Side-chain replacements in a minibinder for a TerB family protein

The target is a TerB family tellurite resistance protein from Winogradskyella.

Target sequence: MSEELLTRLGCLFYAIAKADNNLSFHEYFKLTEILEKHWQHIGETNIAYIKSKFNTLQENNAAAAACFNAFLEFLHQYPNLFDDEFKTLILKTANEIAYAYAKINKSELNFMARLSLEFKK

Starting binder sequence: SEEDEVFLEVLIDKYYFNKDKMDEDDLEKIYNMIEDVVDELEEEDEVDDEDVQEVLSKGYTVMKKIKKKLA

Predicted complex (target, then binder):
Amino acid sequence: MSEELLTRLGCLFYAIAKADNNLSFHEYFKLTEILEKHWQHIGETNIAYIKSKFNTLQENNAAAAACFNAFLEFLHQYPNLFDDEFKTLILKTANEIAYAYAKINKSELNFMARLSLEFKK
Amino acid sequence: SEEDEVFLEVLIDKYYFNKDKMDEDDLEKIYNMIEDVVDELEEEDEVDDEDVQEVLSKGYTVMKKIKKKLA
Repeated sequence: MSEELLTRLGCLFYAIAKADNNLSFHEYFKLTEILEKHWQHIGETNIAYIKSKFNTLQENNAAAAACFNAFLEFLHQYPNLFDDEFKTLILKTANEIAYAYAKINKSELNFMARLSLEFKK
Repeated sequence: SEEDEVFLEVLIDKYYFNKDKMDEDDLEKIYNMIEDVVDELEEEDEVDDEDVQEVLSKGYTVMKKIKKKLA
């Protein structure tokens, strides 16, 4: 799994977690639990890379919309990296992140709807 | 519209992926959001489409399950 793909996944998950602008540093362990639950097959080094990119974006207070769009640009550029099984894993992961960090709110639901539409094309 | 169909699918998925963690306030909130989108889809010209009818059926199923939990 390439460093660029891992970076763009970090961008996506951060954007979802940051969607309502209430992301706190105390909640970093929630990402760890979700990734270790669903992403074991890519190995601990790749999981750590995603987490490191998420944490860097949080430390820099990166804009959620810009990070979400960075993932979509990569998806558009390399659509063949995203088969149906991988899309399903990403949607499941993003949904659990959204609820863990933002519960139920319009900003994350809008990101989730946009992601779902992009995966259907 | 396809946007309304997808939004209802997103709400349905959010319920099923997180239902074991949802408290009563979250259950009431997602119920109301699902109801609003169901009402919107039922007013649209595409309501007779098979895909729309299927997602509406799933929406009503989730609403019934939530009502049962809150009872």

All structures and binding effects here are model predictions, not experimental findings.

Step 1. The starting binder is the template, the best design so far. In its first helix, Asp13 grazes target Asn95 and Phe17 rests against target Lys92 and Asn95. In its second, Met33 lies on target Ile104 and Leu109. Is the variant with p.Asp13Leu, p.Phe17Tyr and p.Met33His predicted to bind more strongly?

Prediction: No, it appears to bind far more weakly. Leu13 and Tyr17 keep the old contacts, but His33 leaves both hydrophobic partners for target Lys106. Binder Asp26 gains a salt bridge to target Lys103, while binder Lys29 loses a hydrogen bond to the target's Ile104 backbone. Uncovering the hydrophobic pair may be the main cost.

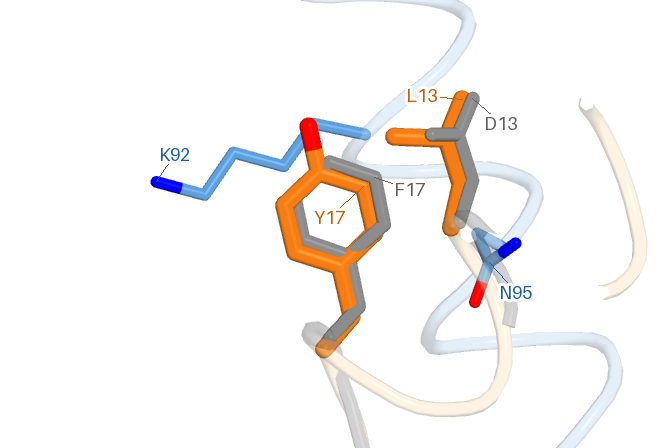
Binder replacements p.Phe17Tyr and p.Asp13Leu beside target Lys92 and Asn95, with old side chains gray, new ones orange and target residues blue. Each close-up shows one of several predicted models, with close polar atoms joined by dashes; only those that persist from model to model count as bonds in the text.

Step 2. Binder Glu3 and the loop residue Asp23 only brush target Leu117 and Tyr99, respectively, while Glu9 forms a salt bridge with target Lys120. How would p.Glu3Ser, p.Glu9Ile and p.Asp23Phe change the interaction?

Prediction: They would greatly weaken it. Ser3 has no stable contact, and Ile9 and Phe23 hardly reach Lys120 and Tyr99. A charge pair is probably being given up for hydrophobic groups that bury little.

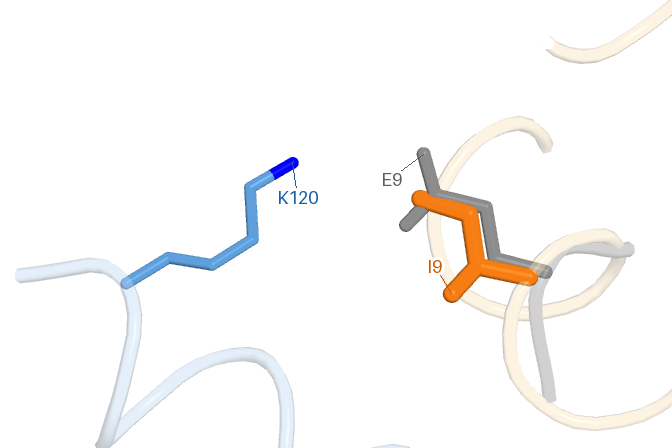
Binder p.Glu9Ile near target Lys120.

Step 3. Binder Glu2, near the start of the first helix, lies against target Leu117. Asp13 skims target Asn95, and Phe17 covers target Lys92 and Asn95. What is the verdict on p.Glu2Trp, p.Asp13Asn and p.Phe17Met: tighter, looser or the same binding?

Prediction: Looser. Trp2 and Met17 keep their partners, and Asn13 has none. Small gains and a loss elsewhere do not explain the result, though flexible methionine may cover its site less well than a ring.

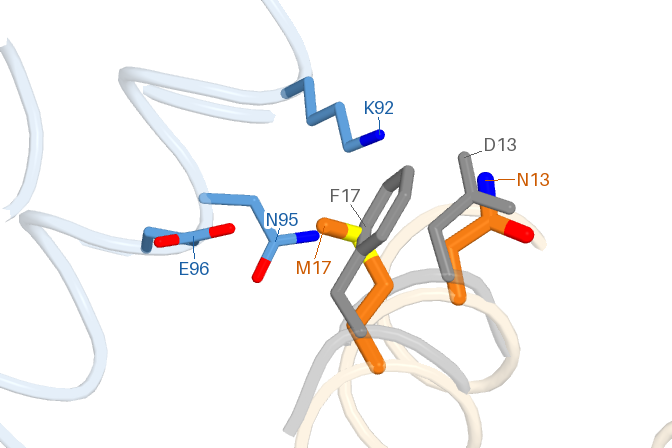
Binder p.Phe17Met and p.Asp13Asn near target Lys92, Asn95 and Glu96.

Step 4. Binder Asp26, in the second helix, hydrogen-bonds to target Tyr99 and nestles against both it and Ile104, while Asp13 has only its glancing contact with target Asn95. For binding, is the variant with p.Asp13Glu and p.Asp26Met an upgrade or a downgrade?

Prediction: A large downgrade, with no reliable placement on the target. Methionine is a poor substitute for a carboxylate as a hydrogen-bond acceptor, which makes position 26 the likelier cause.

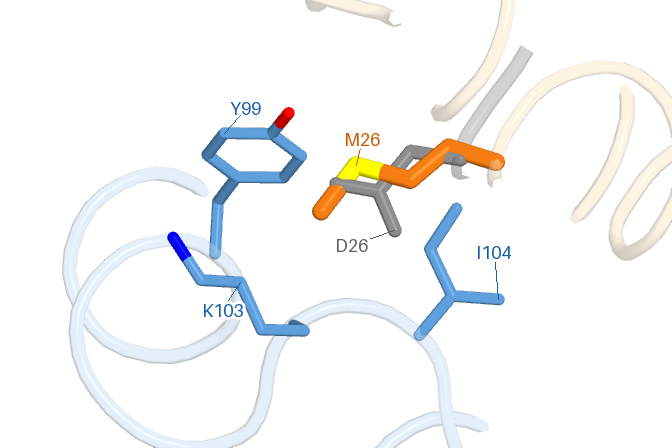
Binder p.Asp26Met with target Tyr99, Lys103 and Ile104.

Step 5. Binder Phe17 rests on target Lys92 and Asn95, whereas Asp48 sits in a loop with no lasting target contact. Is the variant with p.Phe17Tyr and p.Asp48Gly predicted to bind more strongly?

Prediction: Yes, it appears to, and it becomes the template. Tyr17 keeps the same partners and Gly48 has none, so contacts do not explain the gain. A hydroxyl may suit these polar surroundings, or glycine may relax the loop. The loss in step 1 now seems more likely to come from its other replacements.

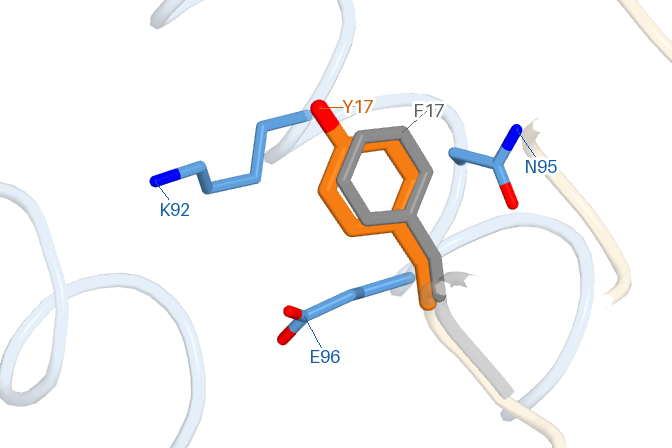
Binder p.Phe17Tyr beside target Lys92, Asn95 and Glu96.

Step 6. Binder Lys14, in the first helix, forms a salt bridge with target Glu108, hydrogen-bonds to the target's Lys103 backbone and leans on Ile104. Binder Glu9 pairs with target Lys120. How would p.Glu9Leu and p.Lys14Ala change the interaction?

Prediction: They would weaken it. Leu9 scarcely reaches Lys120, and Ala14 only brushes target Asn95 and Leu109. Binder Met22 and Ile30 gain contact with Ile104, apparently too little to make up for two salt bridges and a hydrogen bond.

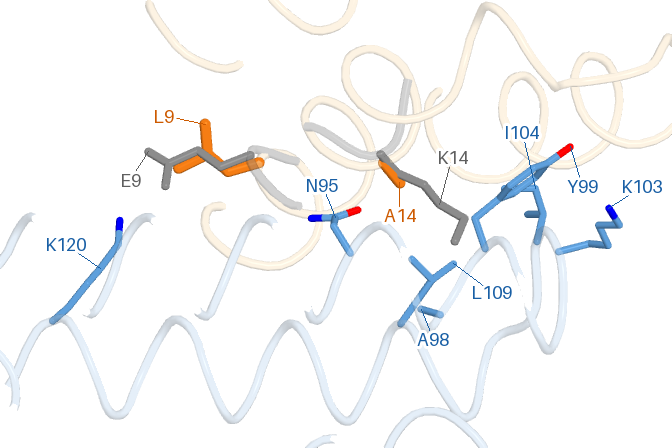
Binder p.Lys14Ala and p.Glu9Leu with target Asn95, Tyr99, Lys103, Ile104, Leu109 and Lys120.

Step 7. Binder Glu2 lies against target Leu117, and Val37, in the second helix, has no regular partner on the target. Do p.Glu2Val and p.Val37Ala give tighter, looser or the same binding?

Prediction: Tighter, and both enter the template. Val2 only grazes Leu117 and Ala37 stays off the target, but binder Ile30 now meets target Ile104. Alanine favors helices and might help the second helix settle, although neither replacement is tested alone.

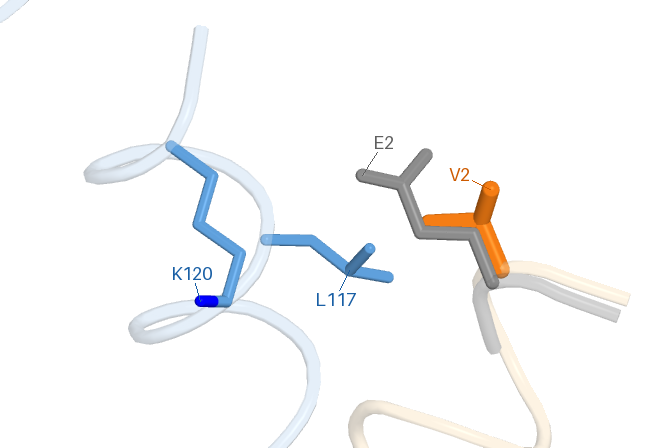
Binder p.Glu2Val near target Leu117 and Lys120.

Step 8. Binder Asn18, late in the first helix, touches target Tyr99. Asp26 hydrogen-bonds to that tyrosine and also contacts target Ile104. For binding, is the variant with p.Asn18Lys and p.Asp26Trp an upgrade or a downgrade?

Prediction: A severe downgrade, with no dependable bound structure. Two compact polar residues give way to larger ones, which may crowd Tyr99 as well as remove its hydrogen-bond acceptor.

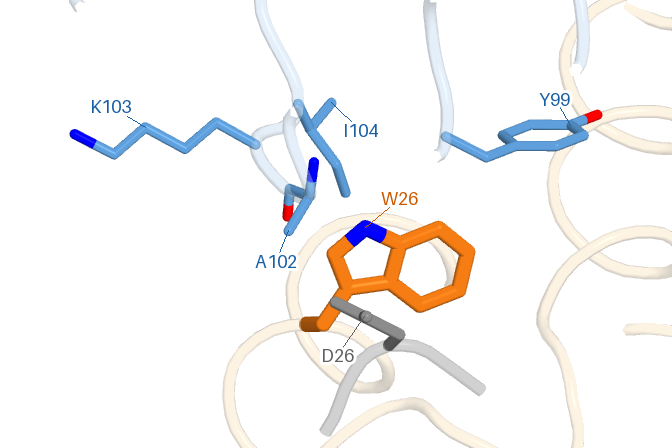
Binder p.Asp26Trp with target Tyr99, Ala102, Lys103 and Ile104.

Step 9. Along the binder's first helix, Val6 fits against target Ala113, Leu117 and Lys120, Leu11 meets target Leu109, and Asp13 skims target Asn95. Is the variant with p.Val6Lys, p.Leu11Met and p.Asp13Glu predicted to bind more strongly?

Prediction: No, it appears much weaker. Met11 still meets Leu109, and Glu13 has no stable contact. Lys6 gains a hydrogen bond to target Ser116 but brings positive charge close to Lys120, and binder Glu9 loses its salt bridge there. Other contacts shift too, but repulsion is a plausible contributor.

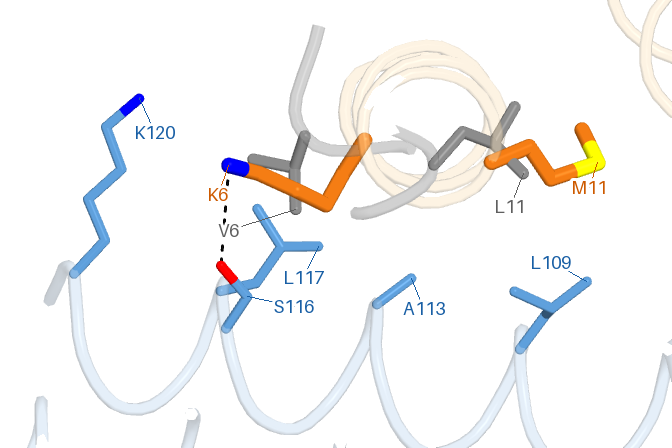
Binder p.Val6Lys and p.Leu11Met with target Leu109, Ala113, Ser116, Leu117 and Lys120.

Step 10. Binder Val6 touches target Ala113, Leu117 and Lys120, and Glu9 pairs with that lysine. How would p.Val6Thr and p.Glu9Trp change the interaction?

Prediction: They would weaken it. Thr6 keeps Leu117 and hydrogen-bonds to Lys120 but loses Ala113, while Trp9 finds no steady partner. The new hydrogen bond probably cannot offset the lost salt bridge and nonpolar contact.

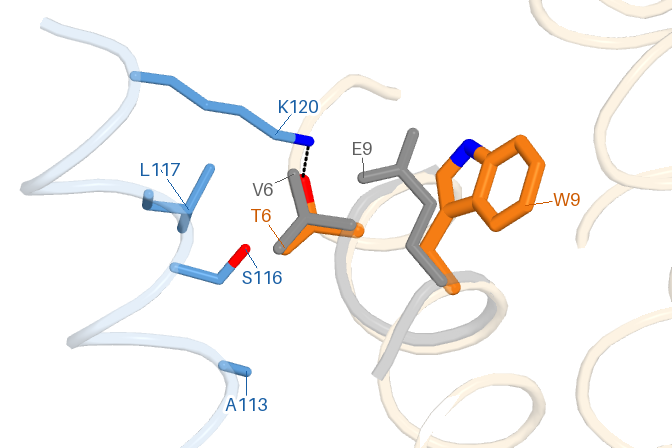
Binder p.Val6Thr and p.Glu9Trp with target Ala113, Ser116, Leu117 and Lys120.

Step 11. Binder Leu11 sits against target Leu109, and Lys21, at the end of the first helix, hydrogen-bonds through its backbone to target Tyr99. Do p.Leu11Met and p.Lys21Tyr give tighter, looser or the same binding?

Prediction: Much looser. Both interactions survive, so the contacts offer no explanation. Met11 also appears in step 9, hinting that leucine's branched shape fits better, but it is never tried alone.

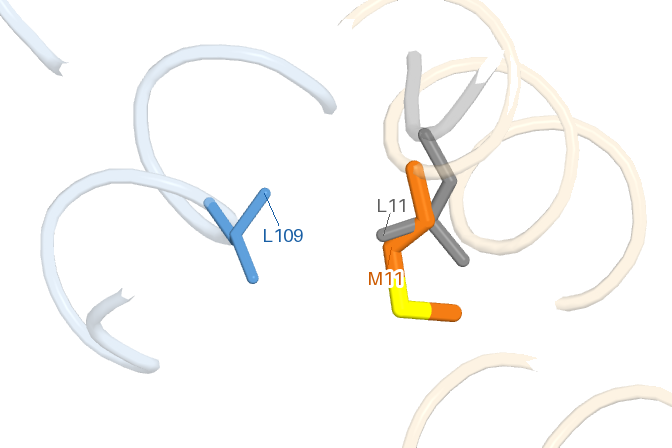
Binder p.Leu11Met beside target Leu109.

Step 12. Binder Val2 grazes target Leu117, and Ile30 rests on target Ile104. Binder Lys14 also touches Ile104, bonds to the target's Lys103 backbone and pairs with Glu108. For binding, is the variant with p.Val2Glu, p.Lys14Met and p.Ile30Leu an upgrade or a downgrade?

Prediction: An upgrade, and the new template. The restored Glu2 joins binder Glu3 against Leu117, and Leu30 keeps Ile104. Met14 gives up lysine's polar bonds but nestles among target Asn95, Ala98, Tyr99, Ile104 and Leu109. The backbone of binder Val10 gains a hydrogen bond to Asn95, although Val10 loses target Ala113 and binder Lys29 loses its hydrogen bond. Methionine plausibly fills a largely nonpolar hollow that alanine is too short for, but the three replacements share the credit.

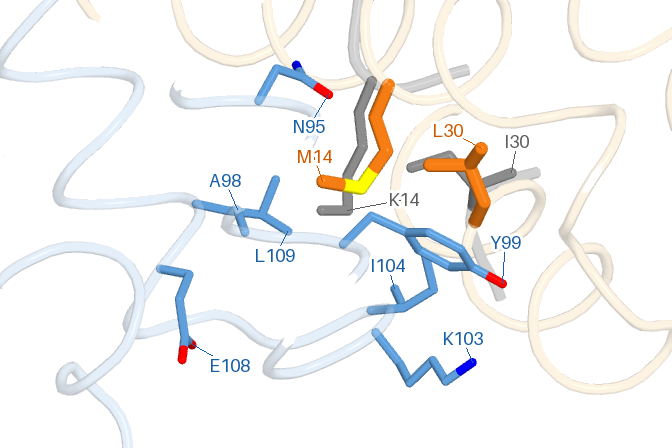
Binder p.Lys14Met and p.Ile30Leu with target Asn95, Ala98, Tyr99, Lys103, Ile104, Glu108 and Leu109.

Step 13. Binder Phe7, in the first helix, contacts target Leu109. Glu9 pairs with target Lys120, and Asp26 hydrogen-bonds to target Tyr99 while touching Ile104. Is the variant with p.Phe7Trp, p.Glu9His and p.Asp26Ile predicted to bind more strongly?

Prediction: No, it appears far weaker. Trp7 stays on Leu109 but binder Leu11 loses it, and His9 has no stable partner. Ile26 touches target Tyr99, Lys103 and Ile104 without the hydrogen bond. As in the other variants at positions 9 and 26, nonpolar contact or extra bulk seems no substitute for a carboxylate.

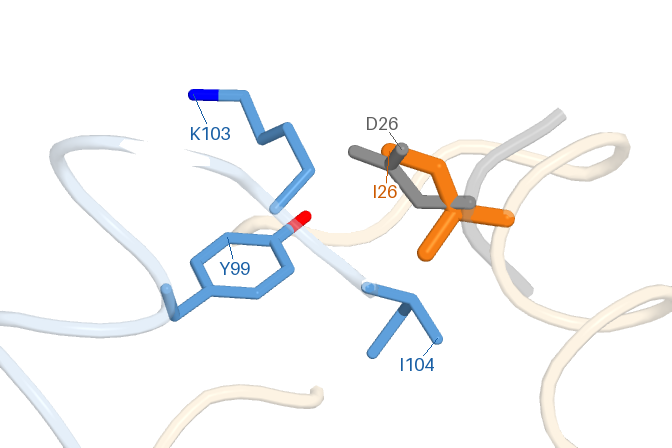
Binder p.Asp26Ile with target Tyr99, Lys103 and Ile104.

Step 14. Binder Tyr17 covers target Lys92 and Asn95, the loop residue Met22 lies on target Tyr99, and Met33 spans target Ile104, Lys106 and Leu109. How would p.Tyr17His, p.Met22Ile and p.Met33Gln change the interaction?

Prediction: They would weaken it sharply. His17 and Ile22 keep their partners, but Gln33 loses Leu109 and only skims Ile104 and Lys106. Together with step 1, this suggests that polar side chains at position 33 cover the patch poorly.

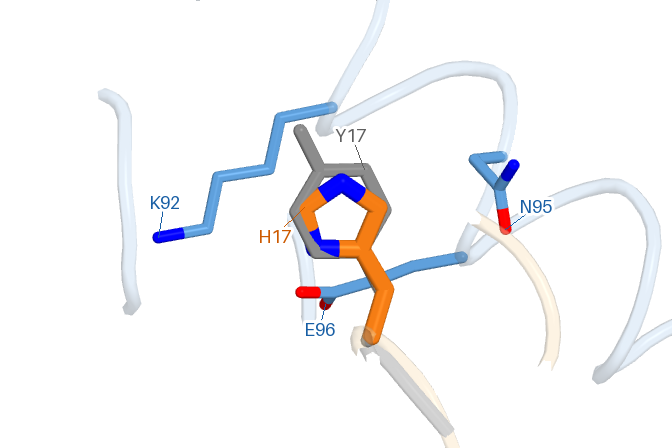
Binder p.Tyr17His near target Lys92, Asn95 and Glu96.

Step 15. Binder Val10 rests on target Met112 and bonds through its backbone to target Asn95, while Leu30 lies against target Ile104. Do p.Val10Ala and p.Leu30Arg give tighter, looser or the same binding?

Prediction: Far looser, and the complex cannot be modelled reliably. Alanine may leave a gap at Met112, while arginine would put charge against a hydrophobic residue flanked by target lysines.

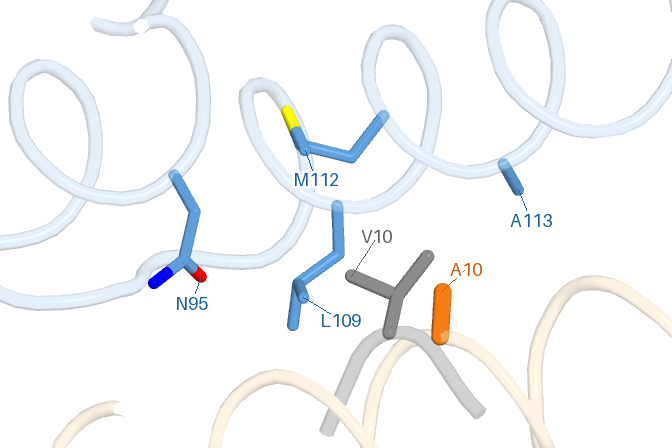
Binder p.Val10Ala with target Asn95, Leu109, Met112 and Ala113.

Step 16. Binder Asn18 hydrogen-bonds to target Asn95 and touches Tyr99, and Leu30 meets target Ile104. For binding, is the variant with p.Asn18Lys and p.Leu30Trp an upgrade or a downgrade?

Prediction: A major downgrade, with no trustworthy binding arrangement. Lysine may be too long for asparagine's place, consistent with step 8, and tryptophan may be too bulky beside Ile104.

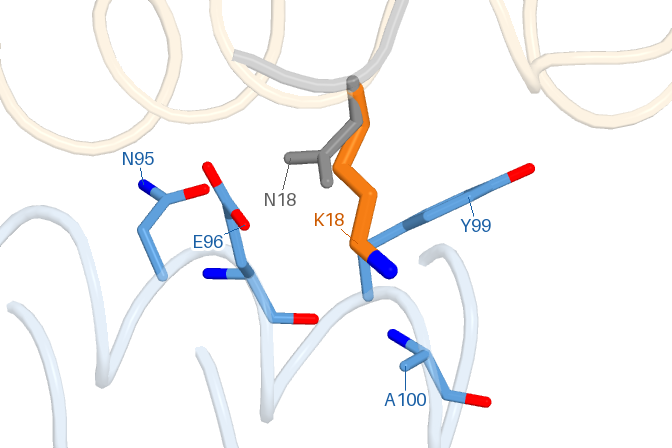
Binder p.Asn18Lys, with the variant overlaid on the template's pose, near target Asn95, Glu96, Tyr99 and Ala100.

The best design is the template from step 12, carrying p.Lys14Met, p.Phe17Tyr, p.Ile30Leu, p.Val37Ala and p.Asp48Gly. It is predicted to bind far better than the starting binder, and its interface is modelled with confidence.

Final binder sequence: SEEDEVFLEVLIDMYYYNKDKMDEDDLEKLYNMIEDAVDELEEEDEVGDEDVQEVLSKGYTVMKKIKKKLA

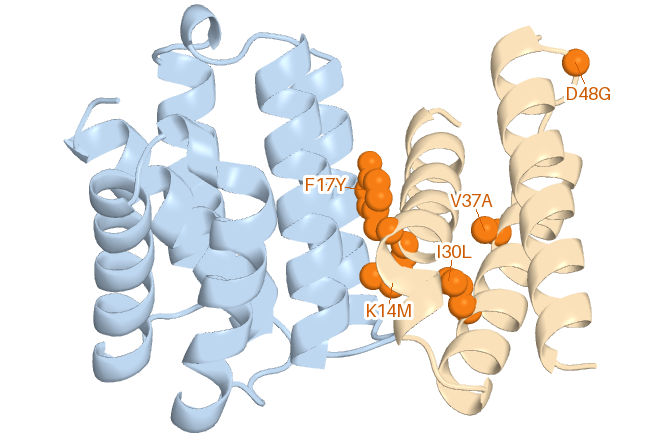
The whole final complex, with the target pale blue, the binder pale orange and the side chains that differ from the start shown as orange spheres.

Since replacements always come in groups, the preferences at single positions are inferences. The predictions favor a hydrophobic center over target Ile104 and Leu109, supplied by binder Phe7, Leu11, Met14, Leu30 and Met33. Binder Val10 and Val6 extend it toward target Met112, Ala113 and Leu117, and an aromatic ring at binder position 17, tyrosine in the best design, covers target Lys92 and Asn95. Around this center they favor well-placed polar groups on the binder: Glu9 for target Lys120, Asn18 for target Asn95 and Asp26 for target Tyr99.

The predictions argue against removing either of those carboxylates, placing lysine at binder position 6 or 18, making position 33 polar, shrinking position 10 or 14 to alanine, or putting a charged or very bulky side chain at position 30.